Designing a nanobody against UPF0235 protein E3J72_14100

How can a binder grip a surface where greasy side chains lie among polar groups and exposed backbone? Covering the former is favorable, but burying the latter without hydrogen-bond partners is costly. This site on UPF0235 protein E3J72_14100, from a Planctomycetota bacterium, poses that problem. All structures and outcomes here are computed predictions, and none is an experimental measurement.

Target sequence: MLEIRDSGRGIIIPVRATPGARRNAVLGLHGGRLKISVCAAPEGGKANKAVAGVLAKALRVRRSQVKLVTGETNRNKTFRVTGLTRDEIEARLNSL

Starting nanobody: EVQLVESGGGLVQAGGSLRLSCVASGITIDTFLNAWYRQPPGNERDWVATINLFKTEYADSVKGRFTVSRDNAKNTLYLQMNSLEPEDTATYYCWDRKRNIWGQGTLVTVSS

This is the structural model for those sequences.
Amino acid sequence: MLEIRDSGRGIIIPVRATPGARRNAVLGLHGGRLKISVCAAPEGGKANKAVAGVLAKALRVRRSQVKLVTGETNRNKTFRVTGLTRDEIEARLNSL
Amino acid sequence: EVQLVESGGGLVQAGGSLRLSCVASGITIDTFLNAWYRQPPGNERDWVATINLFKTEYADSVKGRFTVSRDNAKNTLYLQMNSLEPEDTATYYCWDRKRNIWGQGTLVTVSS
Repeated sequence: MLEIRDSGRGIIIPVRATPGARRNAVLGLHGGRLKISVCAAPEGGKANKAVAGVLAKALRVRRSQVKLVTGETNRNKTFRVTGLTRDEIEARLNSL
Repeated sequence: EVQLVESGGGLVQAGGSLRLSCVASGITIDTFLNAWYRQPPGNERDWVATINLFKTEYADSVKGRFTVSRDNAKNTLYLQMNSLEPEDTATYYCWDRKRNIWGQGTLVTVSS
């Protein structure tokens, strides 16, 4: 199951990133993390920006509402999402 | 071409167990919303169980006896059915909500 957490400053979403993929998409779960593929290469933070963009689009929030918290150089990442409740995030991710 | 293929059905005596599988081909099964339905002979297709990103849910008639799970690495959705009753006799279907596609079904017959 996907385990999201309220940090008091936003909702923390654990992500498993797949850079260099054929498409930008939310693909489901991998090891309790939201699996996100992106076409962007892993170098220079391009993949991180693309993953944040895919997450923002899936949640229908602005890019500024999604911030990388951990895993800058690791496929296992966490992002903070502001401006939505836990219930809203769950509903929007389940509607994908 | 995306397809869902159910398997594991068969004849089993009341009180027995079966494990159904639903394998996806053509794409990876998404983890957002996948469900099992069943259609008893001569009746409408009824919801059985749902698995999403955060929880599993069950029809009251199967709670405590059936367990839905999935293995994303194998593109497979499972239904573990325990303590089977004759009323569980039906063709069982898996469903991918995102694509609105159904499998062909697998027949489960529970004899008394």

Numbering is sequential along each chain and follows no antibody scheme. The site brings together the target's N-terminus, the strand from Val26 to Leu29, and the C-terminal helix and tail. Substitutions are always in the binder. Each variant is built on and compared with the reference, the best design so far, which is initially the starting nanobody.

1. Problem: In CDR2, Asn52 lies against target Asn94, and Lys55 grazes target Met1. What does Asn52Leu + Lys55Ile do? Solution: The variant comes out behind in the prediction and is dropped. It has no reliable binding pose. Two hydrophobic replacements may suit this partly polar edge poorly, though their effects cannot be separated.

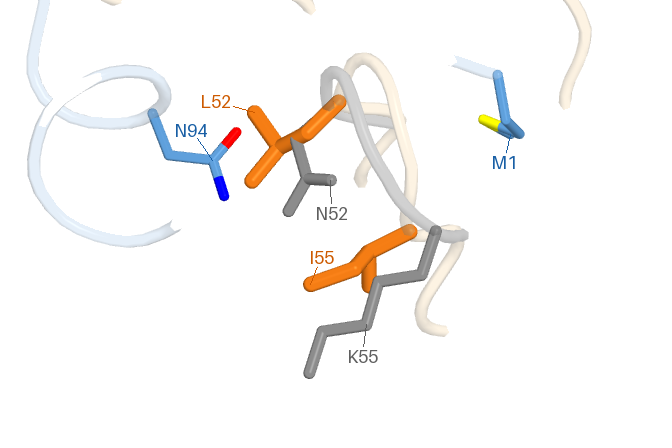
Asn52Leu + Lys55Ile, overlaid on the earlier pose near target Met1 and Asn94, with old side chains gray, new ones orange and target residues blue. The close-ups each come from a single predicted structure, whose polar contacts are dashed; the text counts only contacts that most of the models share.

2. Problem: Leu53 in CDR2 contacts target Leu29 and Leu93, while its backbone hydrogen-bonds to target Leu2 and Asn94. How does Leu53Val fare? Solution: The predicted effect is negative, so leucine stays. The binder's placement becomes uncertain, perhaps because the shorter valine cannot reach both target leucines.

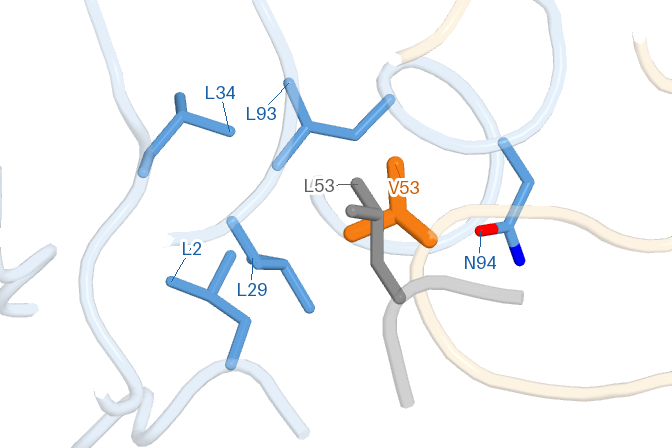
Leu53Val with target Leu2, Leu29, Leu34, Leu93 and Asn94.

3. Problem: Thr31 in CDR1 hydrogen-bonds to the backbone of target Leu29. What follows from Thr31Gln? Solution: The variant is superior by the score and becomes the reference. Gln31 makes no lasting target contact, but binder Arg97 gains a hydrogen bond to the backbone of target Leu96. A small shift in pose may be responsible, since the local contacts do not explain the gain.

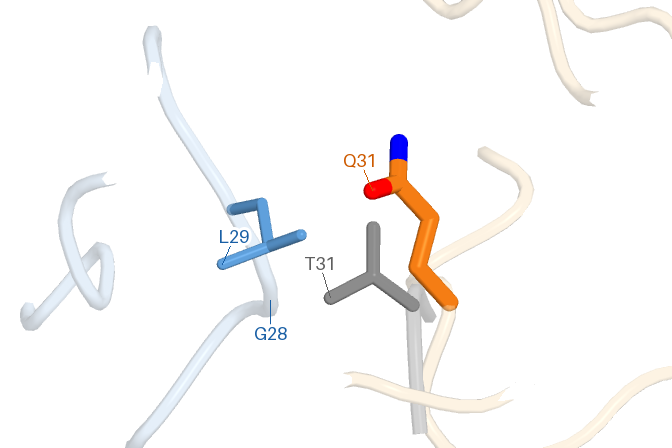
Thr31Gln beside target Gly28 and Leu29.

4. Problem: Phe32 in CDR1 covers target Val26, Gly28 and Leu96, and Leu53 meets target Leu29 and Leu93. Where does Phe32Met + Leu53Ile land? Solution: It comes out far behind in the prediction and is discarded. No dependable pose emerges. Both positions remain hydrophobic, which suggests that shape matters: methionine lacks the flat ring, and isoleucine branches closer to the backbone. Either could be responsible.

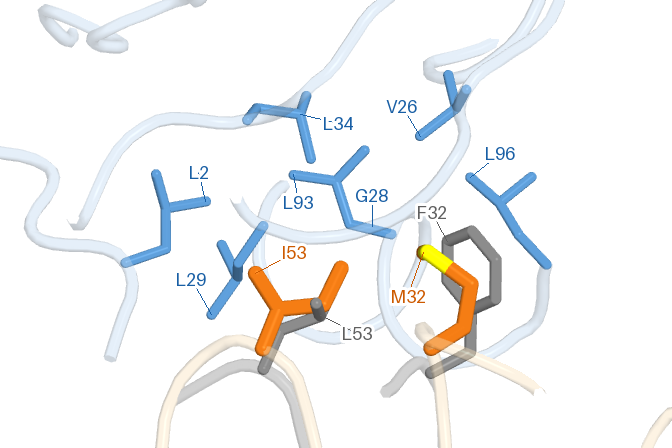
Phe32Met + Leu53Ile among target Val26, Gly28, Leu29, Leu93 and Leu96.

5. Problem: Phe54 in CDR2 nestles among target Leu2, Ile4, Glu90, Leu93 and Asn94, while Phe32 covers the target strand. What is the effect of Phe32Ile + Phe54Leu? Solution: It is strongly negative in the prediction, and the reference stands. The complex cannot be modelled with confidence. Smaller aliphatic groups probably fill less of the space that the rings occupy.

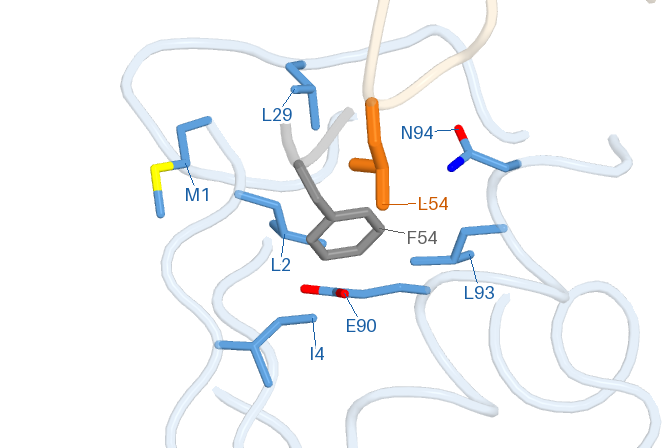
Phe54Leu with target Leu2, Ile4, Glu90, Leu93 and Asn94.

6. Problem: Phe32 still rests on target Val26, Gly28 and Leu96, and Phe54 sits between the target's N-terminus and helix. How does Phe32Leu + Phe54Tyr compare? Solution: It is far inferior by the score and is set aside. The pose is again unresolved. Tyrosine's hydroxyl may be hard to accommodate in a largely nonpolar pocket, but the lost ring at position 32 could also contribute.

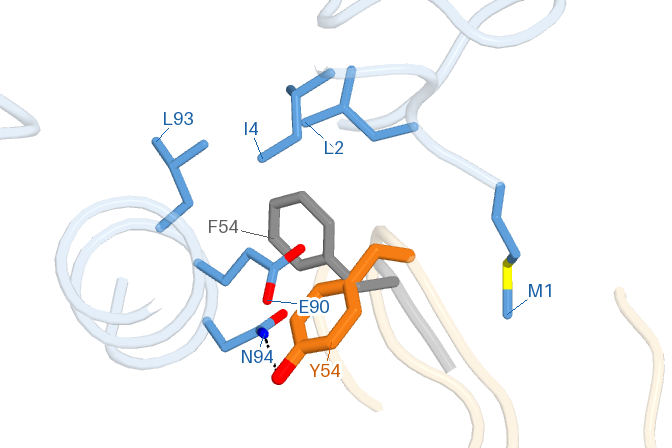
Phe54Tyr with target Leu2, Ile4, Glu90, Leu93 and Asn94.

7. Problem: Leu33 in CDR1 has no persistent target contact, and Lys55 only brushes target Met1. What comes of Leu33Val + Lys55Arg? Solution: The pair comes out ahead in the prediction, and both are carried forward. Val33 contacts target Asn94, and Arg55 forms a salt bridge with target Glu90. Arginine's long reach and broad guanidinium group plausibly suit that carboxylate, although either substitution may contribute to the gain.

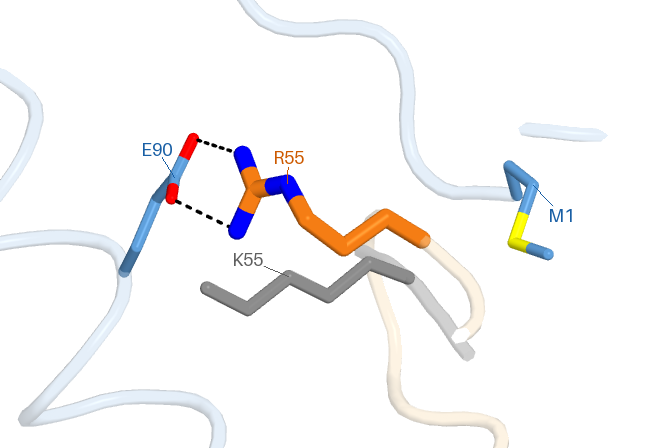
Lys55Arg near target Met1 and Glu90.

8. Problem: Arg97 in CDR3 now hydrogen-bonds to the backbone of target Asn94 and leans on target Ser95. What does Arg97Tyr change? Solution: The predicted effect is negative, so arginine remains. Tyr97 only skims target Asn94. A rigid ring seems less able than a flexible arginine to deliver a donor to the carbonyl at the helix end.

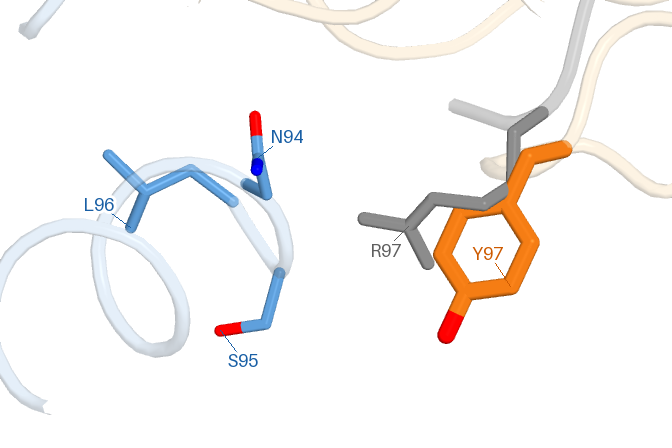
Arg97Tyr beside target Asn94, Ser95 and Leu96.

9. Problem: Phe54 fills the space bounded by target Leu2, Ile4, Glu90, Leu93 and Asn94. How does Phe54Ser perform? Solution: It falls far behind in the prediction and is not kept. No credible pose remains. This lone substitution shows that the position matters, probably because a small polar serine leaves the pocket empty.

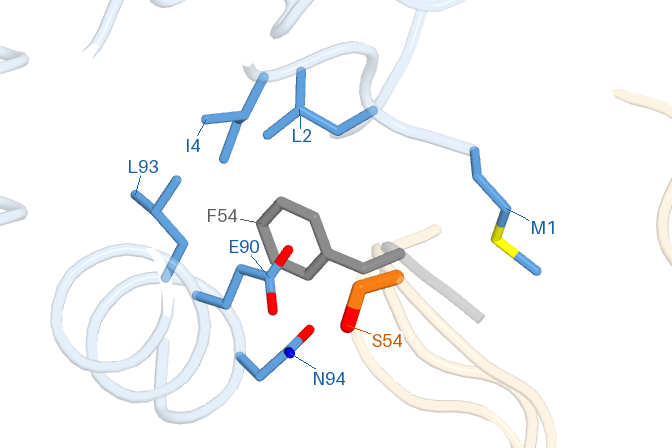
Phe54Ser with target Leu2, Ile4, Glu90, Leu93 and Asn94.

10. Problem: Asn52 touches target Asn94, and Arg55 pairs with target Glu90. What results from Asn52Gln + Arg55Lys? Solution: By the score the variant is far inferior, leaving the reference unchanged. Its docking is uncertain even though amide and charge are both preserved. Length and geometry may matter, as the earlier Lys55 formed no salt bridge, but glutamine's share of the loss is unknown.

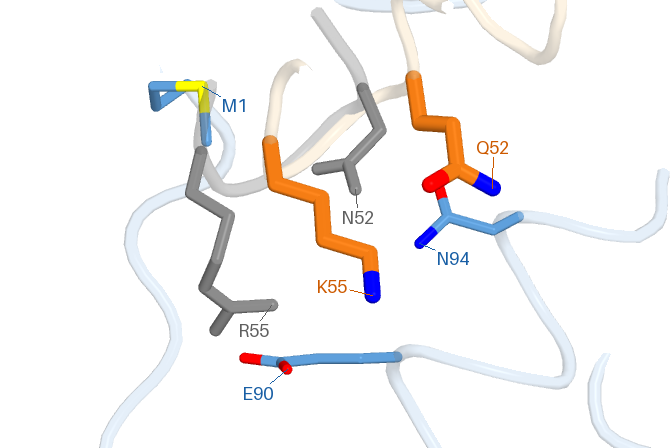
Asn52Gln + Arg55Lys near target Met1, Glu90 and Asn94.

11. Problem: Asp30 in CDR1 contacts target Leu27, and Leu53 links target Leu2, Leu29, Leu93 and Asn94. How does Asp30Ser + Leu53Pro fare? Solution: It comes out behind in the prediction and is dropped. Ser30 has no steady partner, and binder Phe32 trades target Leu27 for Leu34. Pro53 keeps the backbone bond to target Leu2 and the contact with Leu29, but loses Leu93 and Asn94. Proline's short ring and missing backbone NH may account for those losses.

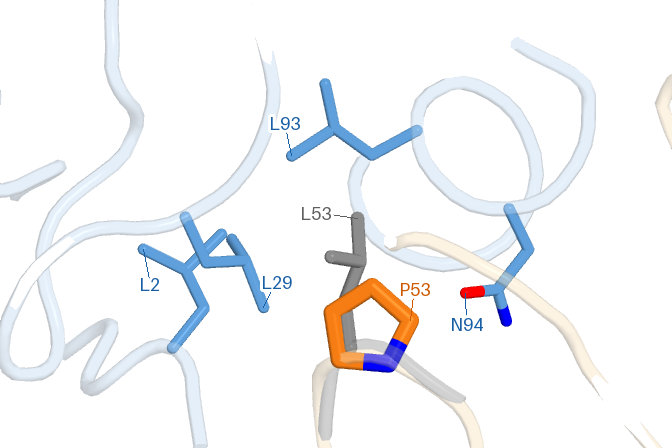
Leu53Pro with target Leu2, Leu29, Leu93 and Asn94.

12. Problem: Arg55 holds its salt bridge to target Glu90. What happens with Arg55Gly? Solution: The predicted effect is strongly negative, and arginine is retained. Gly55 merely grazes target Met1, while binder Gln31 picks up contact with target Leu29. Losing the charge pair is the likely cause, and glycine may also loosen the loop.

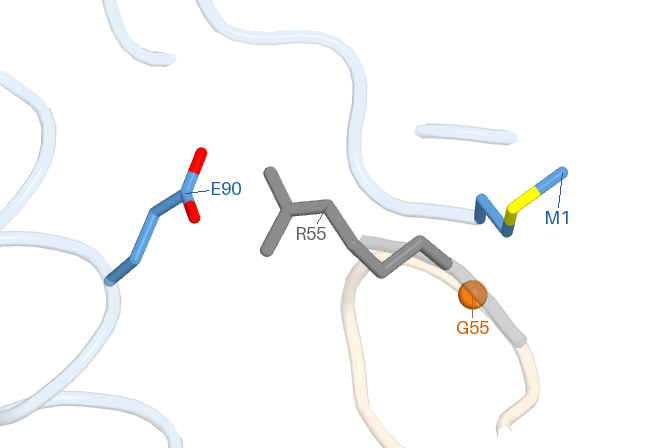
Arg55Gly near target Met1 and Glu90.

13. Problem: Arg55 engages target Glu90, and Arg97 engages target Asn94 and Ser95. Where does Arg55Gly + Arg97Lys stand? Solution: It is inferior by the score and is discarded. Gly55 has no stable contact, and Lys97 makes only glancing contact with target Asn94, so both polar links are gone. The contacts do not explain why the setback is milder than with Arg55Gly alone.

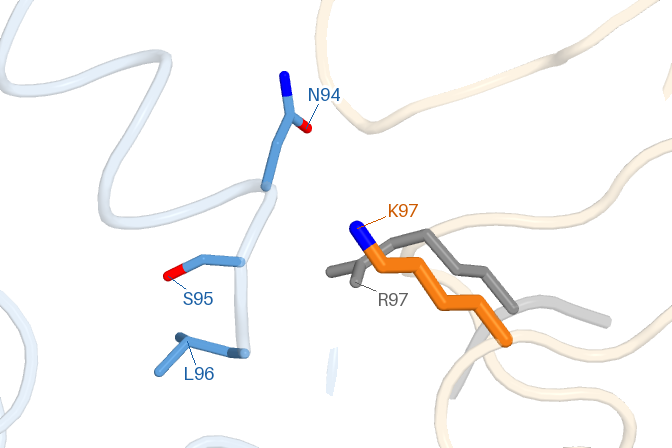
Arg97Lys beside target Asn94, Ser95 and Leu96.

14. Problem: Asp30 lies against target Leu27, and Lys98 in CDR3 lightly touches target Val26 and Leu96. What does Asp30Tyr + Lys98Arg bring? Solution: The predicted effect is positive, making this the new reference. Tyr30 has no consistent target contact, Arg98 settles against target Leu96, and binder Gln31 gains a backbone-to-backbone hydrogen bond with target Leu29. Better coverage of the target's tail and a shifted CDR1 could both help, and neither substitution can be credited alone.

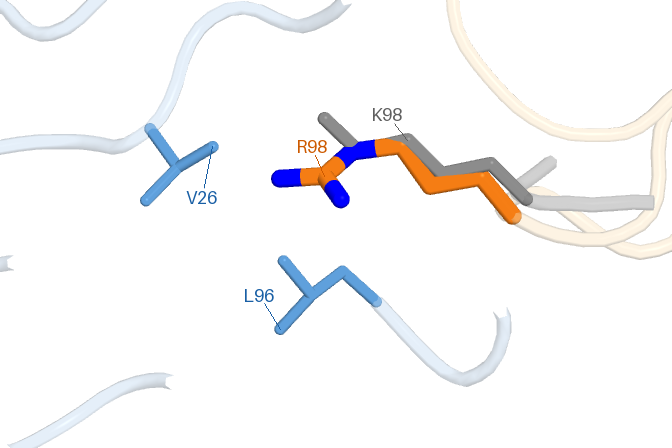
Lys98Arg with target Val26 and Leu96.

15. Problem: Phe54 occupies its pocket by target Leu2, Ile4 and Leu93, and Arg97 bonds to the backbone of target Asn94. How does Phe54Ile + Arg97Asn compare? Solution: The variant comes out far behind in the prediction and is not adopted. Its position on the target is unsettled. Isoleucine may underfill the pocket, and asparagine may be too short to reach the helix end.

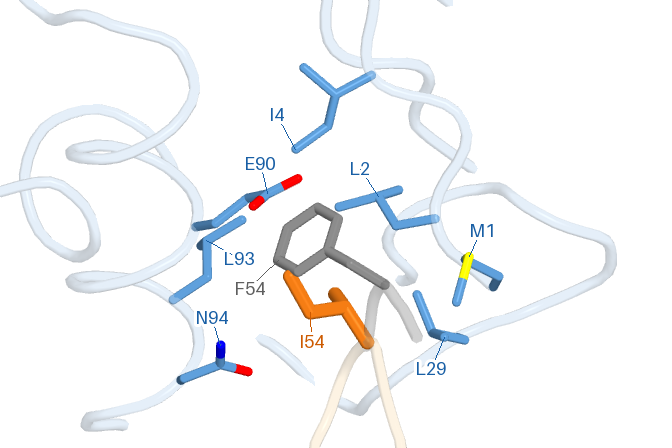
Phe54Ile among target Leu2, Ile4, Leu29, Glu90, Leu93 and Asn94.

16. Problem: Phe32 spans target Val26, Leu27, Gly28 and Leu96, and Arg98 also rests on target Leu96. What is the outcome of Phe32Leu + Arg98Met? Solution: It is inferior by the score, so the reference holds. Leu32 keeps only target Gly28 and Leu96, and Met98 just brushes target Val26 and Leu96. Binder Tyr30 gains contact with target Leu27, but Gln31 and Arg97 lose their hydrogen bonds. Thinner packing may let both loops shift.

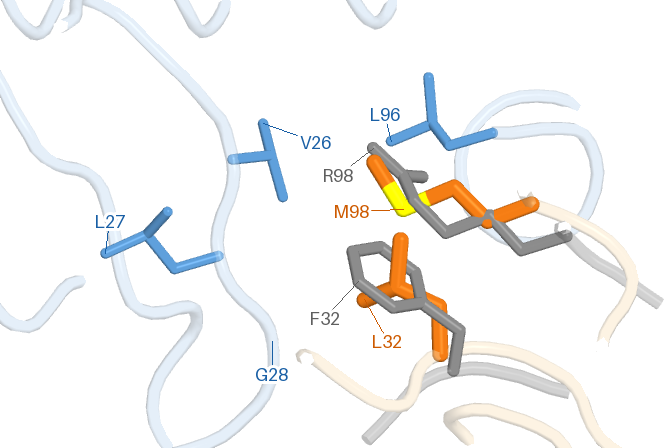
Phe32Leu + Arg98Met with target Val26, Leu27, Gly28 and Leu96.

The best design is variant 14, which carries Asp30Tyr + Thr31Gln + Leu33Val + Lys55Arg + Lys98Arg. It comes out far ahead of the start in the prediction, and its interface is modelled with confidence.

Final nanobody: EVQLVESGGGLVQAGGSLRLSCVASGITIYQFVNAWYRQPPGNERDWVATINLFRTEYADSVKGRFTVSRDNAKNTLYLQMNSLEPEDTATYYCWDRRRNIWGQGTLVTVSS

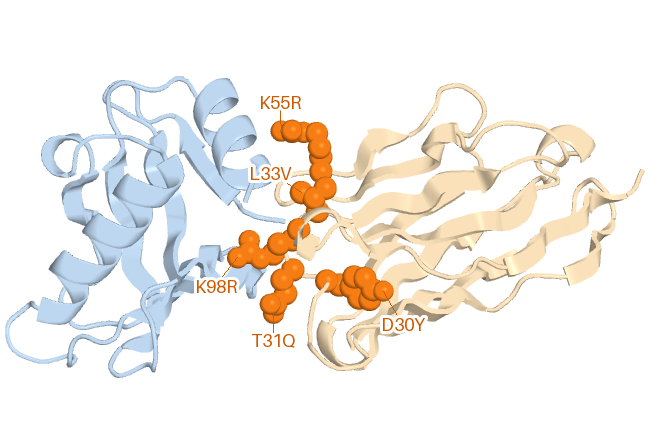
The whole final complex, with the target pale blue, the binder pale orange and side chains that differ from the start as orange spheres.

For this target, the predictions favor a closely fitted hydrophobic core. Binder Phe54 fills the pocket by target Leu2, Ile4 and Leu93. Binder Leu53 reaches target Leu29 and Leu93 while its backbone bonds to Leu2 and Asn94. Binder Phe32 covers the target strand and Leu96, although it is only ever replaced alongside another residue.

Around that core they favor arginines: at binder position 55 for target Glu90, at 97 for the backbone of target Asn94 and, less certainly, at 98 against target Leu96. Binder Gln31 adds a backbone bond to target Leu29, and the compact binder residues Val33 and Asn52 lie against target Asn94. The predictions argue against shrinking or reshaping the core side chains, putting a polar group at position 54, or giving up the salt bridge, and they warn that a chemically similar residue need not fit.